The target is an AAA ATPase from Erwinia tracheiphila, possibly just one domain of it: MRKLVFIYGAPAVGKLTVGRLLAKDMQATLFHNHMTYDLAMELLASEHEFSTVRHFACRLRLYALTLLFEESQRDIVTTFCYEGSKDDRYIEDIRSACGKHRITPFFVQLRSDRENLLKQVESPDRRRFGKMDTQAKLKEILKQCDYSSVIEAAHHRTFHTSLMSPQKIVDHLLLWFSSP

The starting design is a 66-residue minibinder: MKNKKITAELIANLIKKLGIKNEEFRRELTYFILKRVLGNYSDDEVKEVEDEVEDLMDEYKKEKKK

Backbone model:
């Protein structure tokens, strides 16, 4: 059974860390959020508002995923910062694309408390901008977006990254995928 | 500001990270980015960027073999 594993949660929650480990253990293609987001920012940010750039990044991501669905039979692990109901059309488009290609979507929510998220955004592994700017941006995003929202799906699990290591989360996911 | 060479480099880098091996799919993704996302590229300009992306992908293959 071919799978798309859709890992979602707040910025800095550990989506990429879990995604990299899972993709390695499954021999899956990793398609993380920054691959298309960074391109969209480079091409569009000077002329468009952030919400418009994010919309284009989501459209690009969906199209790129459909090409990956057609090119190979590998499982795919992808990451996304789901911001609640405003993203529901994108989620439905993902489900529709999976259905057309006989791919079963598995949704994995990662959660953590605000304090842990702020610690993680300062870690060396997340270096992108200055430490102060990144943390200030995260604080503002956490005020504006509801990262606690759950995607309703037949195949869904929630993990708390403050309570379970990335490798332990991956071990649970692999067991889940092998269950009848 | 439209810069076809820089745009081709950014697209080729995405394609490399995704591991898209089929040339036709690489051209389809490039077309989508230039026509559906950016929207201000003529058919000739799309062809130029598509060809540059393919040249870059060939360069990436040579670098890996070294």

The site is mostly helical. The target offers a hydrophobic surface that includes Phe31, Met35, Leu39, Leu43, Leu44, Phe56, Leu60, Tyr63, Leu67 and Leu68, along with charged Glu42, Arg59, Glu70 and Glu71. The binder meets it with its first two helices and the loop between them.

All structures and outcomes here are computed predictions, not measurements. Every mutation is in the binder, and each design is compared with the incumbent, the best design so far.

## Design 1: around the loop

Leu18 rests on target Phe31 and Leu68, Lys21 hydrogen-bonds through its backbone to target Glu71, and Phe25 lies against target Leu67, Glu70 and Glu71. What does L18Q/K21Y/F25L do?

It ranks far lower, with no reliable placement on the target. Making one hydrophobic contact polar while shrinking another may be the cause, but the mutations cannot be judged separately.

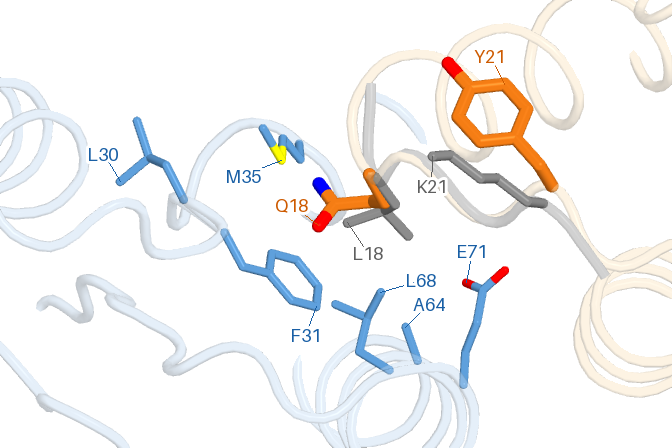
L18Q and K21Y on the earlier pose, near target Phe31, Leu68 and Glu71, with old side chains gray, new ones orange and target residues blue. Only one of the repeated predictions is pictured each time, with dashes for its possible hydrogen bonds; a bond that most other predictions lack is treated as absent in the text.

## Design 2: three leucines

Leu10 touches target Leu39, Glu42 and Leu43, Leu14 touches target Met35, and Leu29 touches target Tyr63 and Leu67. How does L10Y/L14H/L29R fare?

Predicted binding is far weaker, and no convincing pose emerges. Polar and charged groups probably suit this greasy surface poorly, though no single mutation can be blamed.

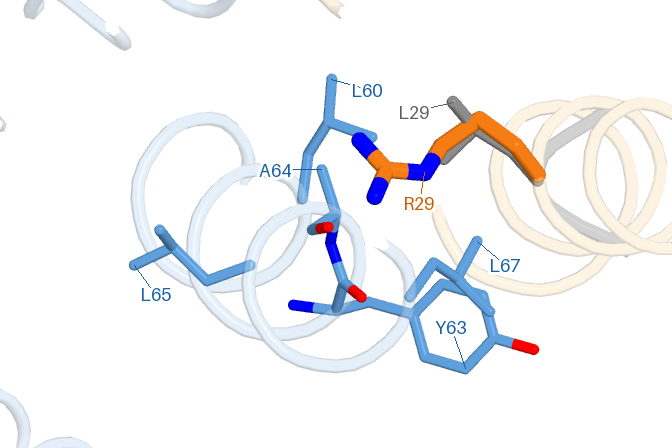
L29R on the earlier pose, near target Tyr63 and Leu67.

## Design 3: a ring at 14

Leu14, in the first helix, contacts only target Met35. What happens with L14F?

The design is predicted to bind better and becomes the incumbent. Phe14 keeps Met35 and also reaches target Thr36, Leu39 and Leu60, suggesting that the ring fills space leucine leaves empty. The gain comes even though binder Thr7 loses target Leu43 and binder Lys17 eases off Met35.

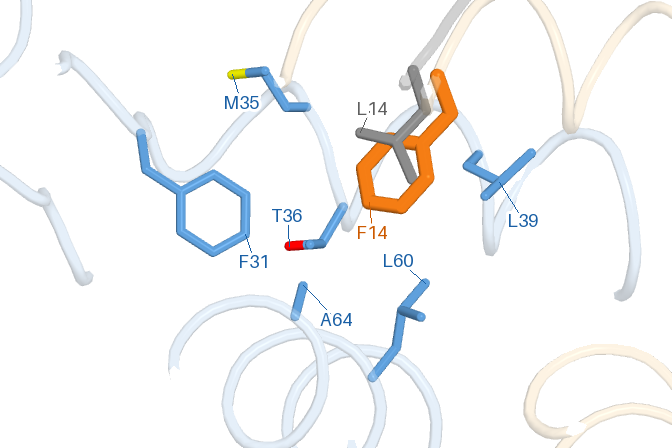
L14F among target Met35, Thr36, Leu39 and Leu60.

## Design 4: an amide at 14

Phe14 now nestles among target Met35, Thr36, Leu39 and Leu60. What about F14N?

This ranks far lower, and the pose becomes uncertain. Small, polar asparagine presumably cannot replace the ring's nonpolar surface.

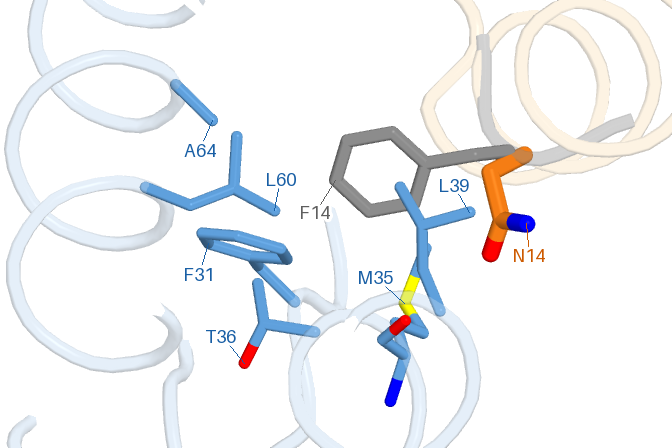
F14N on the earlier pose, near target Met35, Leu39 and Leu60.

## Design 5: an acid at 18

In the incumbent, Leu18 sits against target Phe31 and Met35. What does L18E do?

The design is predicted to bind far worse. The binder takes a different pose, with Glu18 against target Phe56 and salt-bridged to Arg59. Burying a charge in the original hydrophobic spot is probably too costly, and the new salt bridge does not compensate.

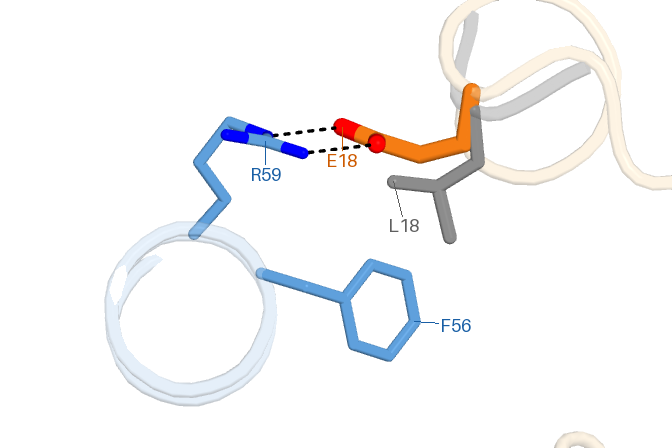
L18E near target Phe56 and Arg59, with the old binder laid onto the new pose.

## Design 6: a hydroxyl at 32

Phe32, in the second helix, lies against target Arg59, Leu60 and Tyr63. Does F32Y matter?

The ranking hardly moves, so the incumbent stays. Tyr32 keeps Leu60 and Tyr63 but loses Arg59. Binder Arg36 loses its hydrogen bond to Arg59, while binder Lys2 picks up target Leu43. The shared aromatic ring seems to do the essential work.

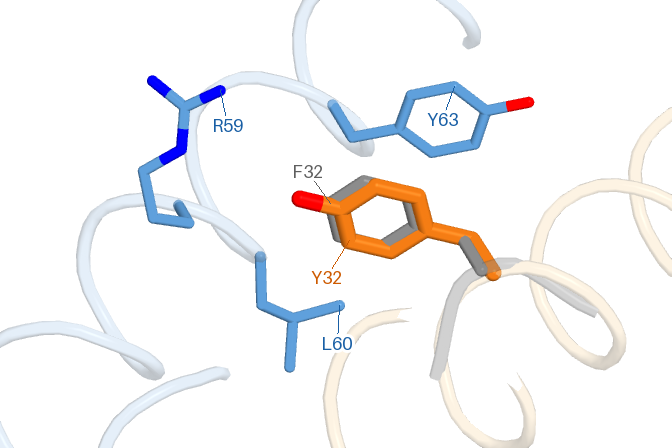
F32Y beside target Arg59, Leu60 and Tyr63.

## Design 7: across both helices

Leu10 now contacts target Glu42, Leu18 contacts target Phe31 and Met35, and Glu28 grazes target Tyr63 and Leu67. Where does L10V/L18Q/E28I rank?

It ranks far lower, without a dependable pose. A polar residue at 18 is a plausible cause, given L18E, but L18Q is never tested alone.

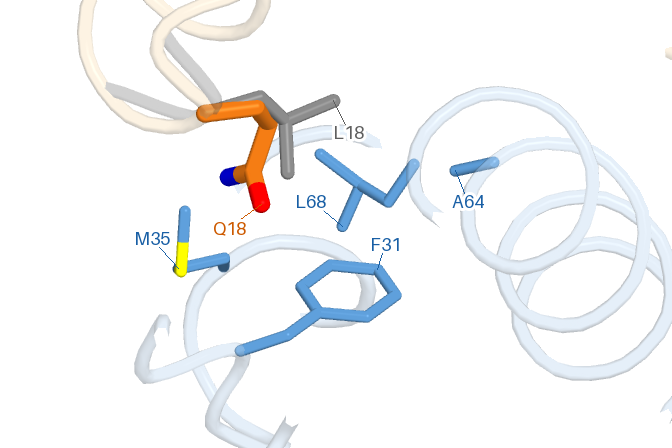
L18Q on the earlier pose, near target Phe31 and Met35.

## Design 8: methionine at 36

Arg36 makes a backbone hydrogen bond to target Arg59. What follows from R36M?

Predicted binding is about the same, and Arg36 stays. Met36 makes the same bond, as expected for a contact that does not use the binder's side chain.

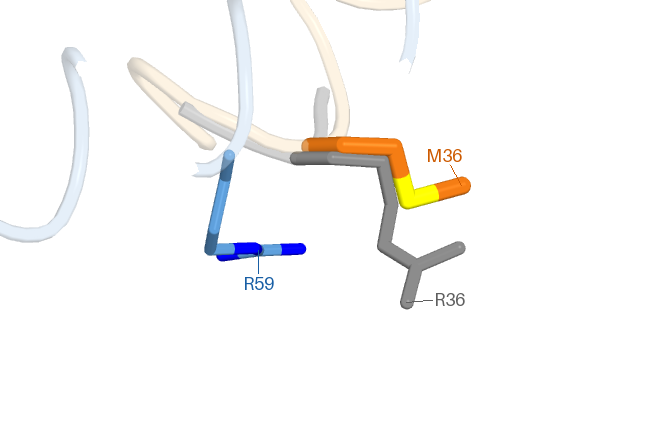
R36M beside target Arg59.

## Design 9: a ring at 10

Leu10, in the first helix, leans on target Glu42. How does L10F compare?

It is predicted to bind worse. Phe10 keeps Glu42 and adds target Leu43, so the contacts do not explain the decline. An extra contact need not mean a better fit.

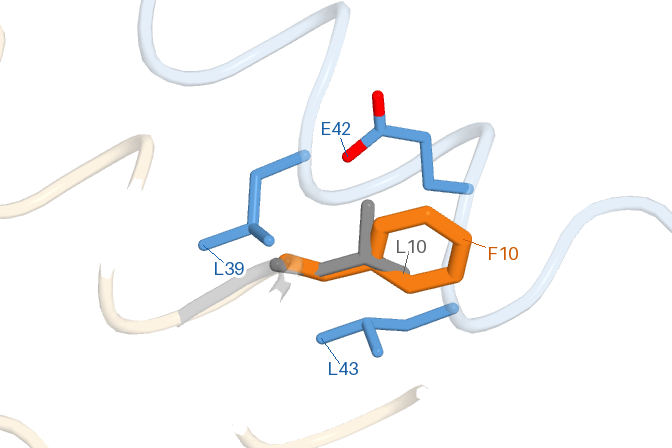
L10F near target Glu42 and Leu43.

## Design 10: a charge at 32

Phe32 covers target Arg59, Leu60 and Tyr63. What does F32R bring?

Predicted binding is far weaker, and the binder has no well-defined pose. Arginine removes the ring and would put positive charge near Arg59, and either could account for the drop.

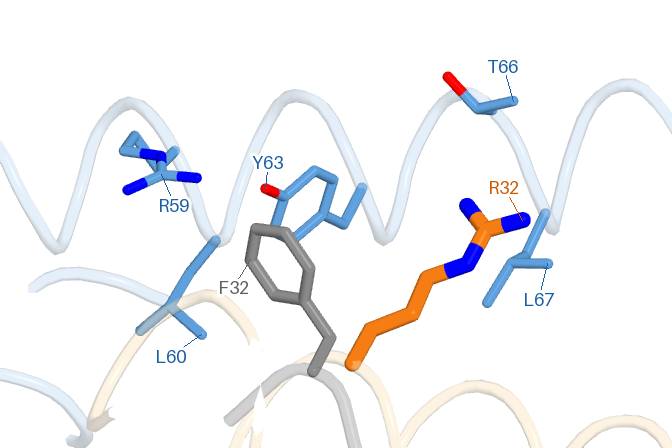
F32R with target Arg59, Leu60 and Tyr63.

## Design 11: an isomer at 20

Ile20, in the loop, only brushes target Leu68 and Glu71. What comes of I20L?

The design ranks higher and takes over as the incumbent. Leu20 settles against target Leu67. Leucine branches farther from the backbone than isoleucine, which may let it reach this hydrophobic neighbour.

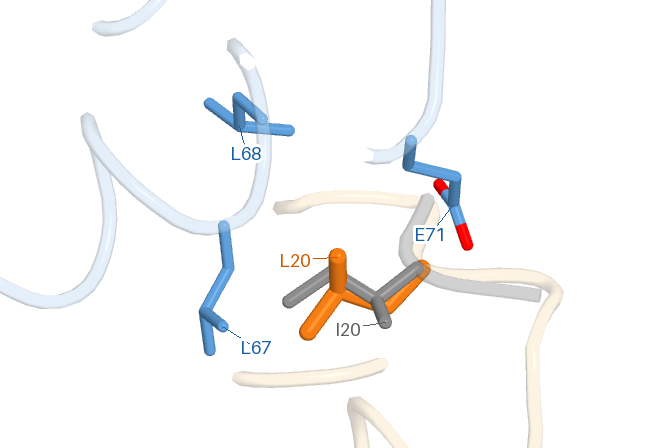
I20L near target Leu67, Leu68 and Glu71.

## Design 12: two charges and a valine

Lys17 skims target Met35, Glu28 sits near the like-charged target Glu70, and Val37 contacts target Phe56. How does K17Q/E28Q/V37I do?

Predicted binding is stronger, and all three mutations are carried forward. Gln17 rests on Met35, Gln28 lightly touches target Tyr63 and Leu67, and Ile37 adds target Arg59 to its contact with Phe56. Closer packing and relief of the repulsion with Glu70 may both help, although binder Arg36 now lies near Arg59, another positive charge. No mutation can be credited individually.

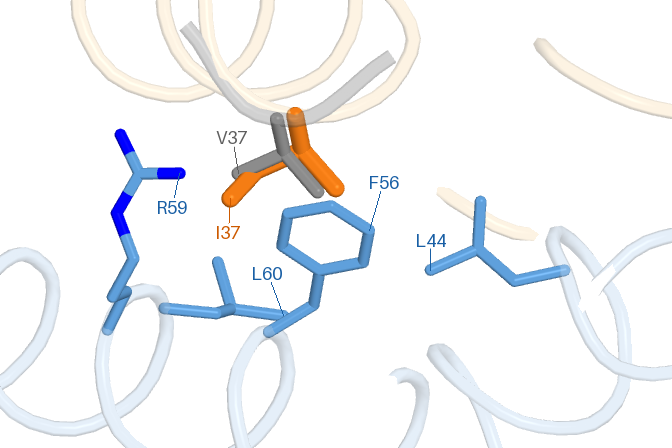
V37I beside target Phe56 and Arg59.

## Design 13: positions 1, 10 and 38

Met1 grazes target Glu47, Leu10 contacts target Glu42, and Leu38 lies on target Leu43 and Leu44. What does M1K/L10N/L38Y yield?

The design ranks lower. Lys1 and Tyr38 keep the old contacts, and Asn10 even adds a hydrogen bond to Glu42. The contacts give no clear reason, though all three mutations trade nonpolar side chains for more polar ones.

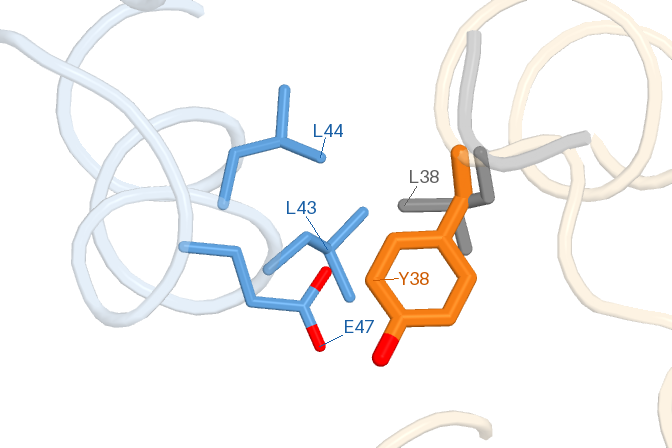
L38Y near target Leu43 and Leu44.

## Design 14: into the loop

Gln17 touches target Met35, Leu20 touches target Leu67, and Lys21 bonds through its backbone to target Glu71. What is the effect of Q17T/L20V/K21M?

It is predicted to bind far worse. Thr17 and Met21 keep those contacts, but Val20 loses Leu67 and only skims target Leu68 and Glu71, much as isoleucine did. That may contribute, but need not explain the whole drop. Binder Arg36 also no longer sits near target Arg59.

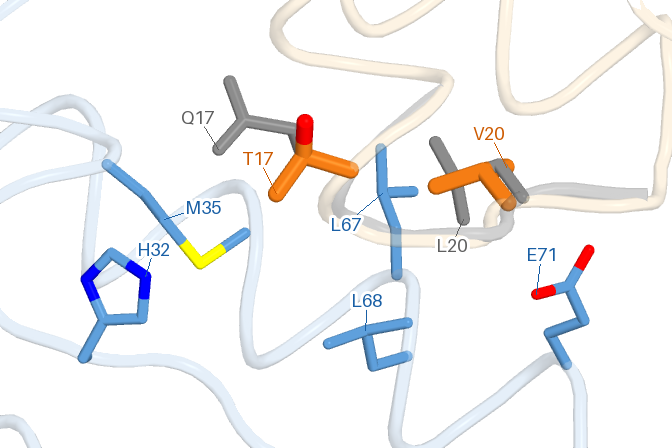
L20V and Q17T near target Met35, Leu67, Leu68 and Glu71.

## Design 15: a longer acid at 44

Asp44, in the binder's third helix, has no lasting contact with the target. Does D44E register?

Predicted binding is essentially unchanged, and the incumbent stands. Glu44 keeps the charge and likewise stays clear of the interface.

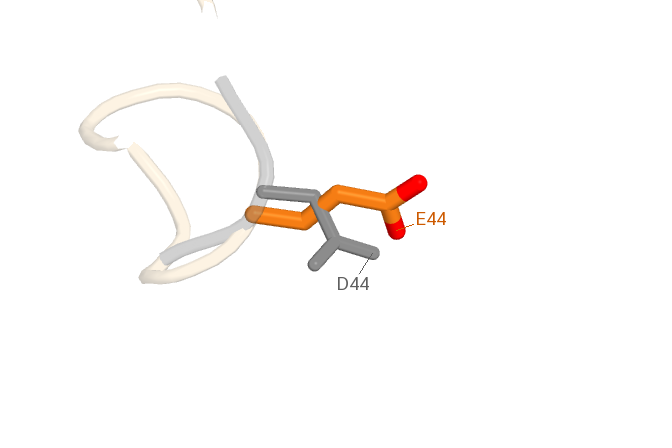
D44E, with no target residue close enough to draw.

## Design 16: charge reversal at 59

Binder Glu59, also in the third helix, makes no regular contact with the target. What about E59K?

It ranks about level and is not kept. Lys59 finds no steady partner on the target either, which probably explains why the charge matters so little.

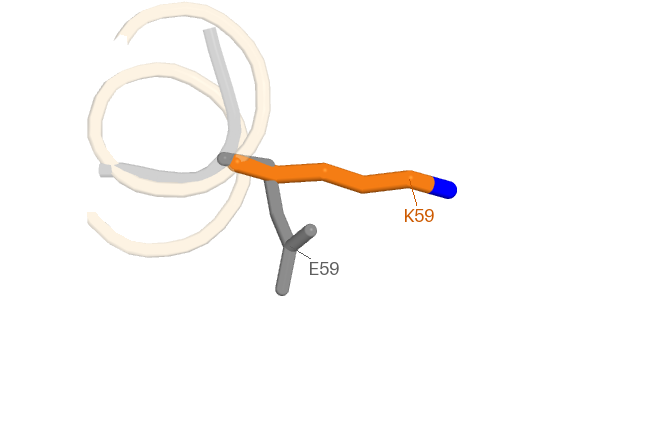
E59K, with no target residue within drawing range.

## Design 17: loop and second helix

Leu20 contacts target Leu67, Leu29 contacts target Tyr63 and Leu67, and Phe32 contacts target Arg59, Leu60 and Tyr63. How does L20N/L29M/F32M fare?

It ranks far lower and cannot be placed with confidence. Asparagine is polar, and flexible methionines may fit less snugly than the residues they replace, but their separate effects are unknown.

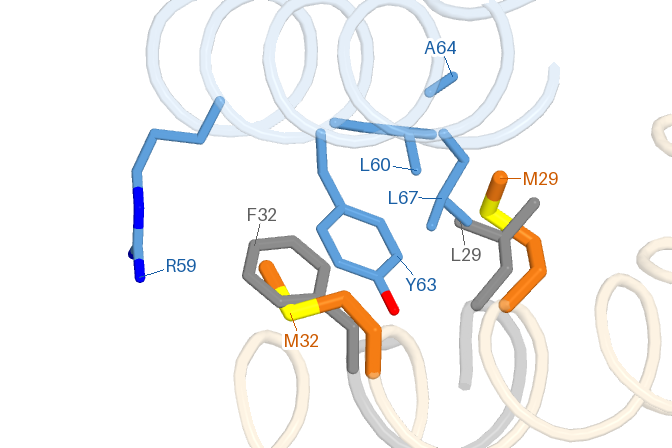
L29M and F32M near target Leu60, Tyr63 and Leu67.

## Design 18: threonine at 36

Arg36 now sits close to the like-charged target Arg59. What does R36T change?

Predicted binding stays about the same, so the incumbent remains. Thr36 removes the charge and makes only glancing contact with Arg59. Together with R36M, this suggests that the side chain here matters little.

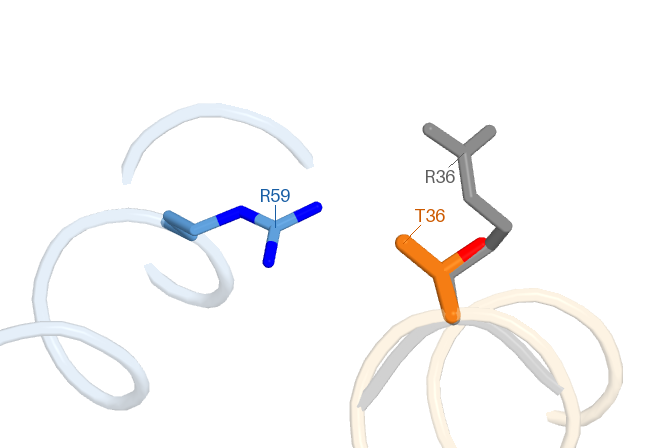
R36T beside target Arg59.

## What this target wants

The best design overall is design 12, which carries L14F/K17Q/I20L/E28Q/V37I: MKNKKITAELIANFIKQLGLKNEEFRRQLTYFILKRILGNYSDDEVKEVEDEVEDLMDEYKKEKKK

It ranks far higher than the start, and its interface is predicted with confidence.

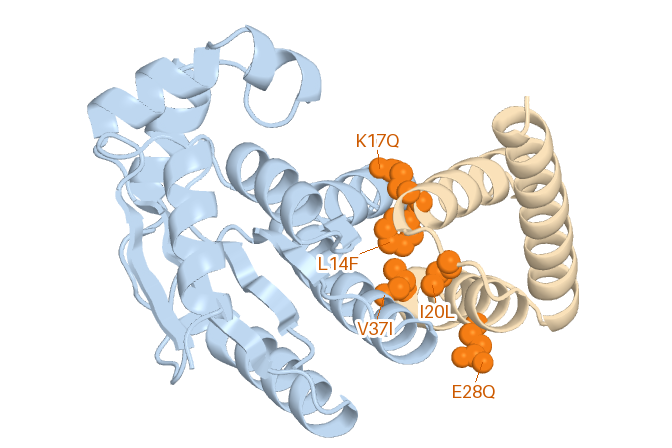
The whole final complex, with the target pale blue, the binder pale orange and side chains that differ from the start as orange spheres.

The predictions favor well-fitted hydrophobic side chains along the interface. The clearest cases are phenylalanine at binder position 14, reaching target Met35, Thr36, Leu39 and Leu60, leucine at 18 against target Phe31 and Met35, leucine at 20 against target Leu67, and phenylalanine or tyrosine at 32 against target Leu60 and Tyr63. At 10, leucine is preferred to phenylalanine.

Binder Phe25, Leu29, Ile33 and Leu38 complete the hydrophobic face, and the backbone at 21 and 22 bonds to target Glu71, though none of these positions is tested alone. Gln17, Gln28 and Ile37 are favored as a set. Positions 36, 44 and 59 tolerate the mutations tried.

The predictions argue against a small polar residue at 14, a negative charge at 18 and a positive charge at 32. A new salt bridge, hydrogen bond or extra contact is not enough by itself, as each appears in a design that ranks lower.